Substitutions in a minibinder against a Pleosporineae hypersensitive response-inducing protein

The target is a hypersensitive response-inducing protein from the fungal group Pleosporineae, or possibly one domain of it. The binding site combines strands with their adjoining loops.

Target sequence: MQFFTTASLFAAAVASAAVMPRQETYTVFDVTNFSAECLSHGGACIYSFNVVQHNNGEFIPTECDNSVRGDGVLPALSNGQCKDSSRTFNVTKNADGTYTLSVTQPVTPSSDEEGSHTITADQIELNEDDQQVYVGPKNFTLQSAPSTISK

Starting minibinder, 65 residues: DDDDDEELIERVRDGMDNIMERGKDEPEYAIYQMDRILEQVEKVDNEKAIDYVKKRMDEFYAMIQ

Folding the sequences together gives this model.
Amino acid sequence: MQFFTTASLFAAAVASAAVMPRQETYTVFDVTNFSAECLSHGGACIYSFNVVQHNNGEFIPTECDNSVRGDGVLPALSNGQCKDSSRTFNVTKNADGTYTLSVTQPVTPSSDEEGSHTITADQIELNEDDQQVYVGPKNFTLQSAPSTISK
Amino acid sequence: DDDDDEELIERVRDGMDNIMERGKDEPEYAIYQMDRILEQVEKVDNEKAIDYVKKRMDEFYAMIQ
Repeated sequence: MQFFTTASLFAAAVASAAVMPRQETYTVFDVTNFSAECLSHGGACIYSFNVVQHNNGEFIPTECDNSVRGDGVLPALSNGQCKDSSRTFNVTKNADGTYTLSVTQPVTPSSDEEGSHTITADQIELNEDDQQVYVGPKNFTLQSAPSTISK
Repeated sequence: DDDDDEELIERVRDGMDNIMERGKDEPEYAIYQMDRILEQVEKVDNEKAIDYVKKRMDEFYAMIQ
């Protein structure tokens, strides 16, 4: 005894690789010697790094560091200062446990440029004194915000 | 040393090429960024690099007239 099943209409839509709008970023800064660590006494945490503009002829790095209260936990930081420079940096603590480093500088008398990089949670560990320390790459790039290219 | 001058000038040239490409549509950006490069080469007092940067800046000013 054989059952006949109704054939489902099968529209074989070959999904051509649809050209999705590209989210474009560019590299704004190169960071070297990045460190972030909380000290075992005094409740201070230190962010420290060097920065240059990416591929823009700059060869003297800007030194950026700040000590901030964190009580063993790397804190958010706003308006971090860089030595002898109009550059500033922020560290954002994201809800998902990641941290975002951003650096901003003036690029004309009336406009600024910003680059950012997100540190993943597995790049933050506890040291022997139960203080947070960054254990990821010390060199990385900061990217512009994503944008949709119209041309 | 002449080898160090050549390496610096190559890095500066590559950076100024990038600045000037963006500067086609954003000349104020290019002027501002080239002034920063001039400041750095002056800070290290490299006469060849200073002359190079000033020449490239003059070329850019002529181009945008």

On the target, one part of the site is the loop from Asn55 to Ile60, and the other is the stretch from Gln105 to Ser110, together with Glu113. The binder meets them with its first and second helices. All structures and effects are computed predictions, with no laboratory measurement behind them.

The R22L mutant is predicted to fall far short of the running best, here the starting design. Arg22, on the binder's first helix, forms a salt bridge with target Glu113, which leucine cannot do. Losing that charge pair is a plausible cause, although the mutant cannot be placed reliably on the target.

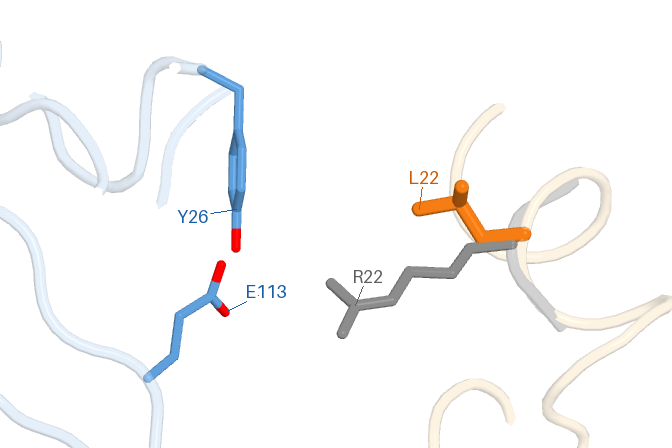
R22L near target Tyr26 and Glu113, with the old side chain in gray, the new one in orange and target residues in blue. Dashes in these pictures mark polar contacts in a single prediction; the text follows the consensus of the predictions, so the two can differ.

Given E28Q, binding is expected to diminish. Glu28, on the binder's second helix, lies against target Thr108 and Pro109, whereas glutamine keeps only the Thr108 contact. The two side chains are similar in size, so the loss may reflect either the missing charge or the reduced packing.

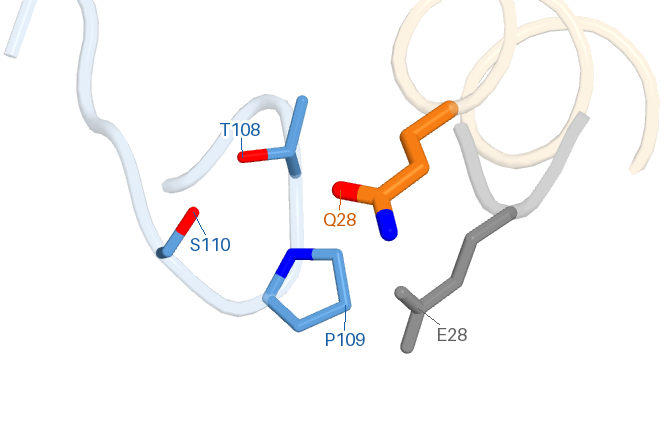
E28Q beside target Thr108, Pro109 and Ser110.

Modelled binding after I37H is reduced. Ile37, on the second helix, rests on target Gly57 and Glu58. Histidine keeps the Gly57 contact and hydrogen bonds to the backbone of target Asn56, and binder Gln33 also gains a bond to Asn56. However, binder Arg11 loses its bond to the target Glu58 backbone, and binder Glu28 leaves target Pro109. A polar ring may fit this loop less well than an aliphatic side chain.

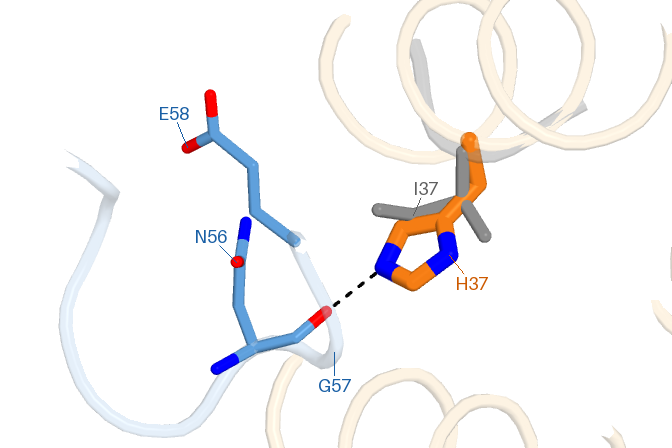
I37H against target Asn56, Gly57 and Glu58.

After I19Q/R36M, predicted binding deteriorates. On the first helix, Gln19 hydrogen bonds to target Asn56 where isoleucine packed against it, and binder Gln33 bonds to Asn56 as well. On the second helix, methionine removes a positive charge near target Arg87, but it gives up the bonds from Arg36 to target Gln105 and the Pro106 backbone, and only grazes target Gln53. Binder Glu28 and Tyr32 also lose packing around target Pro109. The cost cannot be assigned to either substitution alone.

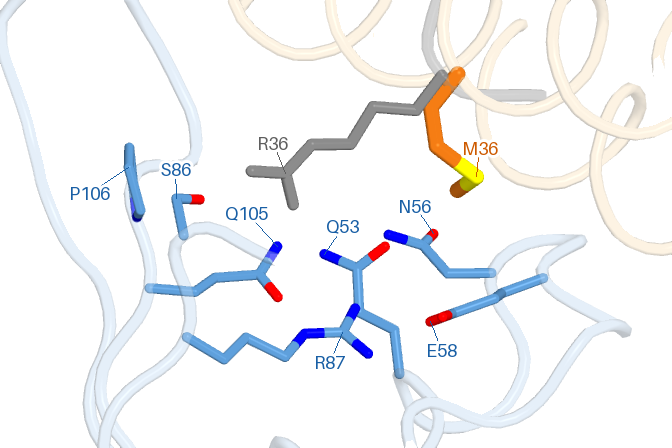
R36M among target residues including Gln53, Arg87, Gln105 and Pro106.

The R22L/Y32F mutant is predicted to underperform the running best. Leu22 makes no lasting target contact in place of the salt bridge to Glu113. On the second helix, Phe32 covers target Pro106 to Thr108, where tyrosine covered Val107 to Pro109, and binder Gln33 gains a bond to target Asn56. The loss is smaller than with R22L alone, so phenylalanine may partly compensate in this background.

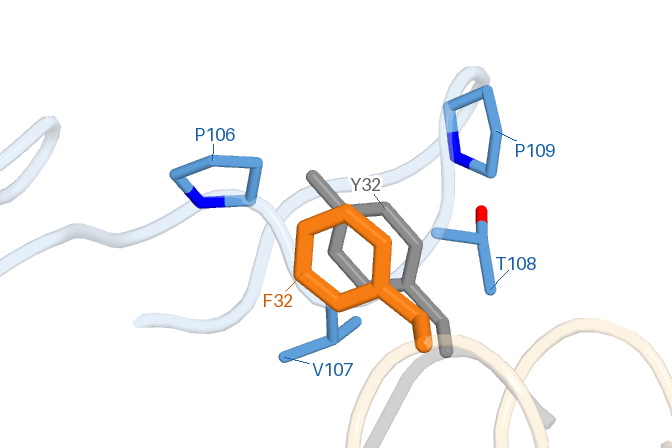
Y32F along target Pro106, Val107, Thr108 and Pro109.

With Y29L/V41I, binding is expected to diminish sharply. Both positions are on the second helix, where Tyr29 contacts target Val107 and Val41 contacts target Phe59. The mutant has no reliable bound arrangement, so its contacts cannot show whether the lost aromatic ring, the added bulk or both are responsible.

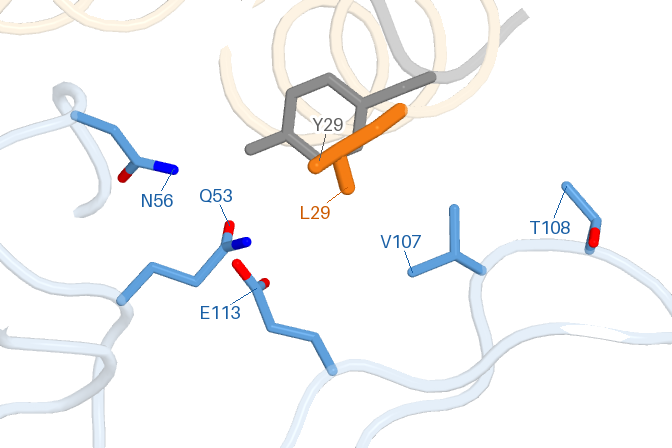
Y29L with nearby target residues including Asn56, Val107 and Glu113.

Modelled binding after D4V/V41A is improved, and this mutant becomes the running best. Position 4, on the first helix, has no stable target contact as either aspartate or valine. Ala41 only brushes target Phe59, against which valine packed, and binder Arg11 also loses contact with that ring. These contacts do not explain the gain. Alanine's preference for helices or the removal of a charge from the acidic amino terminus could contribute, but the two effects are not separated.

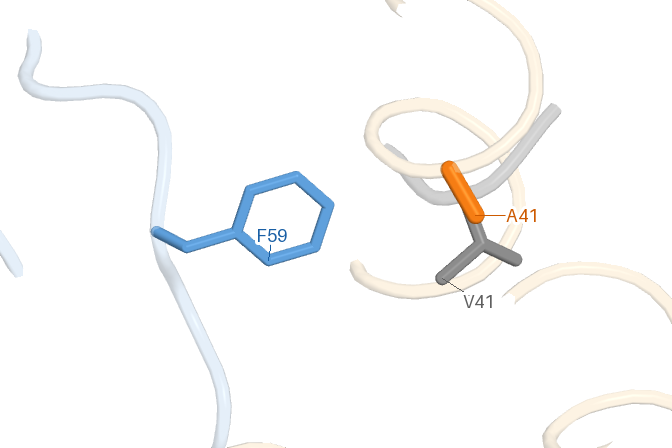
V41A beside target Phe59.

After K43R, predicted binding remains comparable, and the substitution is not carried forward. Lysine and arginine at this second-helix position both lie against target Ile60. Each offers a long aliphatic stem and a positive tip, which probably makes them interchangeable here.

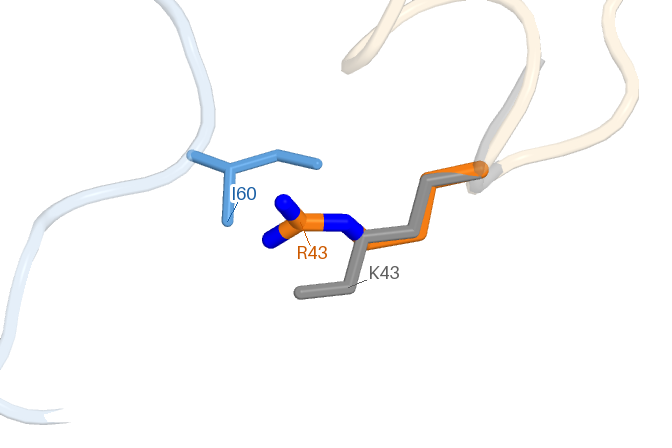
K43R beside target Ile60.

The Q40V mutant is predicted to perform far below the running best. Gln40, on the second helix, packs along target Glu58, Phe59 and Ile60, and hydrogen bonds to Glu58 and to the backbone of the other two. Valine still touches Phe59 and Ile60 but has no polar group to make these bonds. Binder Arg36, Ile37 and Lys43 also lose contacts with target Gln105, Glu58 and Ile60, respectively. The glutamine amide therefore appears to anchor the helix on the loop.

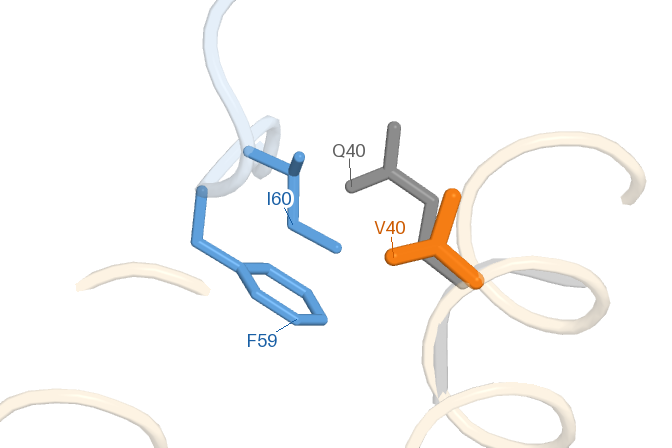
Q40V at target Phe59 and Ile60, with the previous binder superimposed on the new pose.

Given I19H, much weaker binding is expected. Histidine touches target Asn56, as isoleucine does, and adds a hydrogen bond to its backbone, so the contacts alone do not account for the loss. The space may be too tight for the ring, or burying a polar group may cost more than the bond returns.

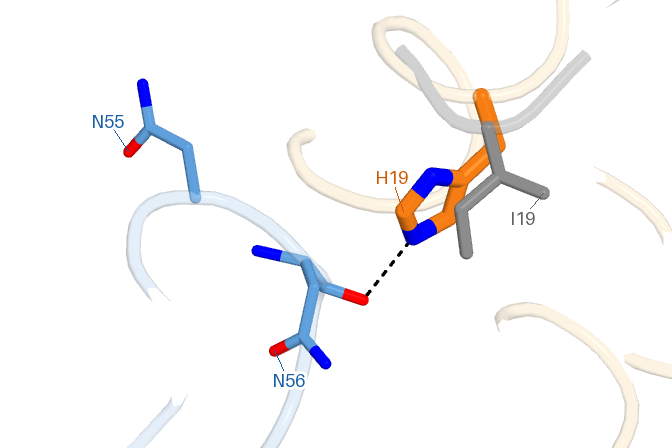
I19H beside target Asn55 and Asn56.

Modelled binding after R22Y/Q40D is greatly reduced. Tyr22 forfeits the salt bridge with target Glu113 and finds no stable partner. Asp40 keeps the bonds to the backbone of target Phe59 and Ile60, but replaces the bond to Glu58 with a close approach of two negative charges. Binder Arg11 and Ile37 lose their Glu58 contacts, although Arg11 returns to Phe59. Either substitution could be costly, since both positions have already proved sensitive.

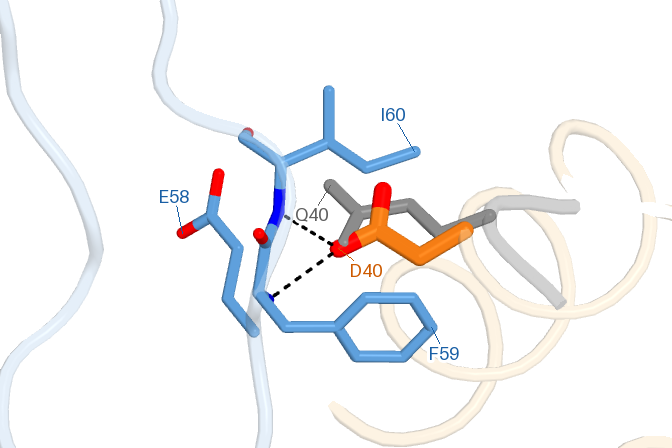
Q40D against target Glu58, Phe59 and Ile60.

After I19V, predicted binding improves, and the substitution joins D4V/V41A in the running best. Valine is one carbon smaller than isoleucine and still rests against target Asn56. Binder Gln33 now packs against Asn56 too, and binder Arg11 regains target Phe59. Meanwhile, binder Tyr32 leaves target Val107 and Thr108, and binder Arg36 loses its bond to target Gln105. A small nonpolar residue may let the helices settle around Asn56, which would also fit the poorer mutants carrying histidine or glutamine here.

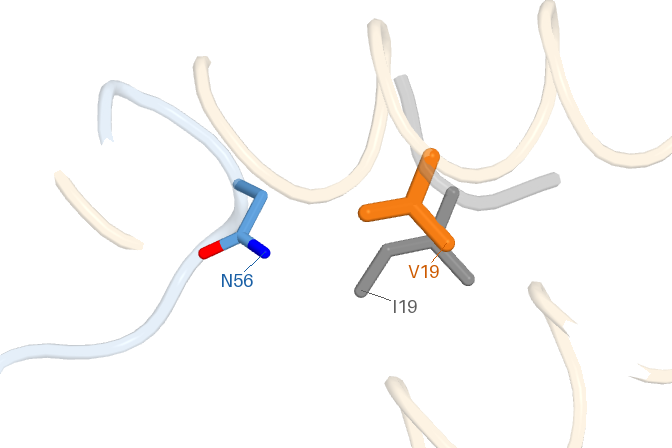
I19V beside target Asn56.

The L8I/Y32W mutant is predicted to underperform the new running best. On the first helix, Ile8 contacts target Phe59 as leucine does. Trp32 keeps the contact with target Pro109 and adds Thr108, while binder Arg36 bonds to the target Pro106 backbone and binder Ile37 reaches target Glu58. These added contacts leave the decline unexplained.

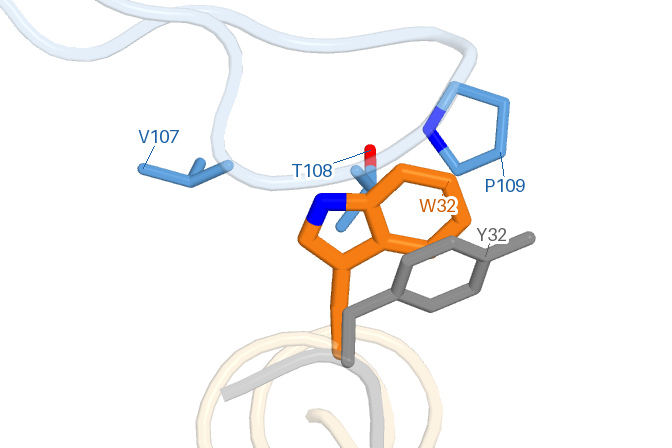
Y32W in the L8I/Y32W mutant, with target Val107, Thr108 and Pro109.

With Q33N, binding is expected to weaken. Gln33, on the second helix, bridges target Gln53 and Asn56 through hydrogen bonds. The shorter asparagine holds Asn56, now including its backbone, but no longer reaches Gln53, and binder Tyr29 loses its own bond to Asn56. New packing of binder Asn18 on target Asn55, and of binder Tyr32 on target Val107 and Thr108, apparently does not make up for the broken bridge.

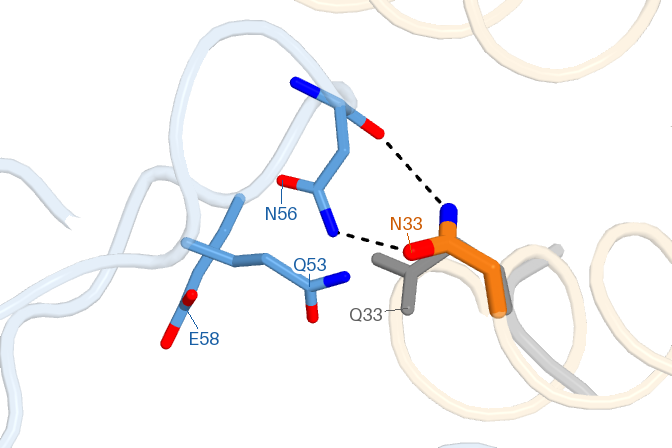
Q33N among target Gln53, Asn56 and Glu58.

Modelled binding after Y32W alone is essentially unchanged, and tyrosine is retained. Both rings lie against target Pro109, suggesting that either aromatic face serves. This result implicates L8I, alone or in combination with tryptophan, in the decline of L8I/Y32W. Isoleucine branches closer to the backbone than leucine and may suit the helix or the fit against target Phe59 less well.

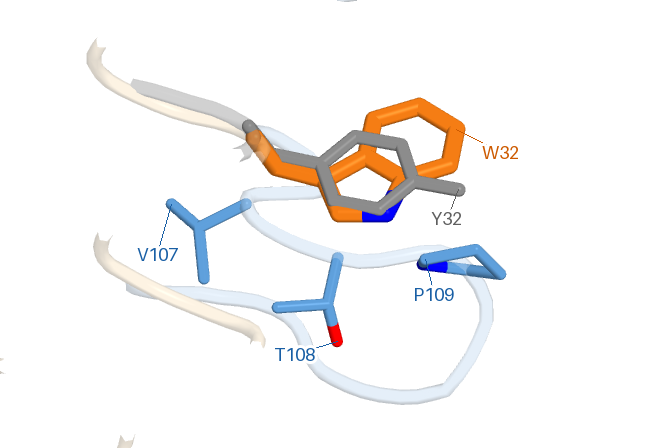
Y32W alone, with target Val107, Thr108 and Pro109.

After E7A/Y32W, predicted binding remains comparable, and neither substitution is kept. Position 7, on the first helix, has no persistent target contact as glutamate or alanine. Trp32 touches target Thr108 in addition to Pro109, with no evident benefit from the larger ring.

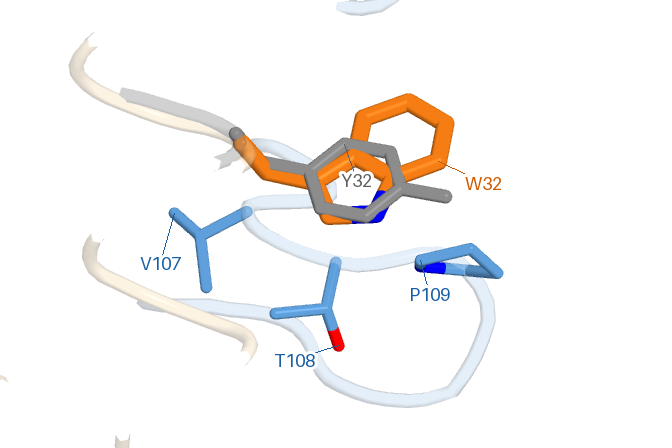
Y32W in the E7A/Y32W mutant, with target Val107, Thr108 and Pro109.

The best design overall carries D4V/I19V/V41A. It is predicted to bind far better than the starting design, and its interface is modelled with confidence.

Final sequence: DDDVDEELIERVRDGMDNVMERGKDEPEYAIYQMDRILEQAEKVDNEKAIDYVKKRMDEFYAMIQ

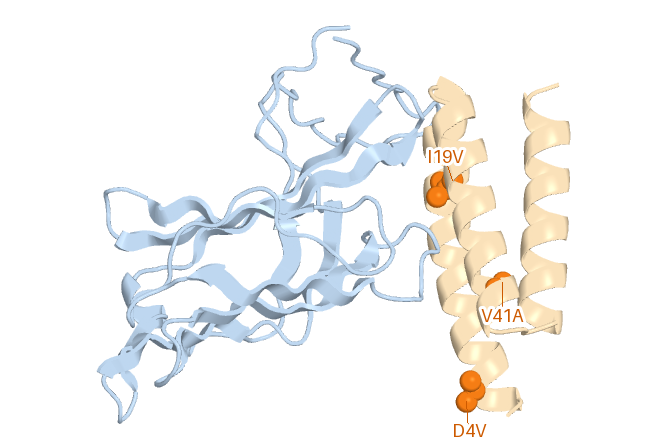
The final complex, with the target in pale blue, the binder in pale orange and the side chains changed by D4V/I19V/V41A as orange spheres.

The predictions favor a binder that holds the target's Asn55 to Ile60 loop with well-placed hydrogen bonds and compact packing. On the binder, they favor glutamine at position 40 to engage target Glu58 and the loop backbone, glutamine at 33 to span target Gln53 and Asn56, and arginine at 22 to pair with target Glu113. Aliphatic side chains suit the surrounding positions: a small valine at 19 against target Asn56, isoleucine at 37 against Gly57, and probably leucine at 8 against Phe59. Binder Glu28, Tyr29 and an aromatic residue at 32 cover target Val107 to Pro109. Binder Val4 and Ala41 are supported only as a pair, while arginine at 43, tryptophan at 32 and, alongside it, alanine at 7 are tolerated.

The predictions disfavor removing the salt bridge at binder position 22, shortening either glutamine, neutralizing Glu28, and placing histidine at 19 or 37. An acidic residue facing target Glu58 is probably also best avoided. An added hydrogen bond does not by itself improve modelled binding at this site, where the size and reach of each side chain appear to matter more.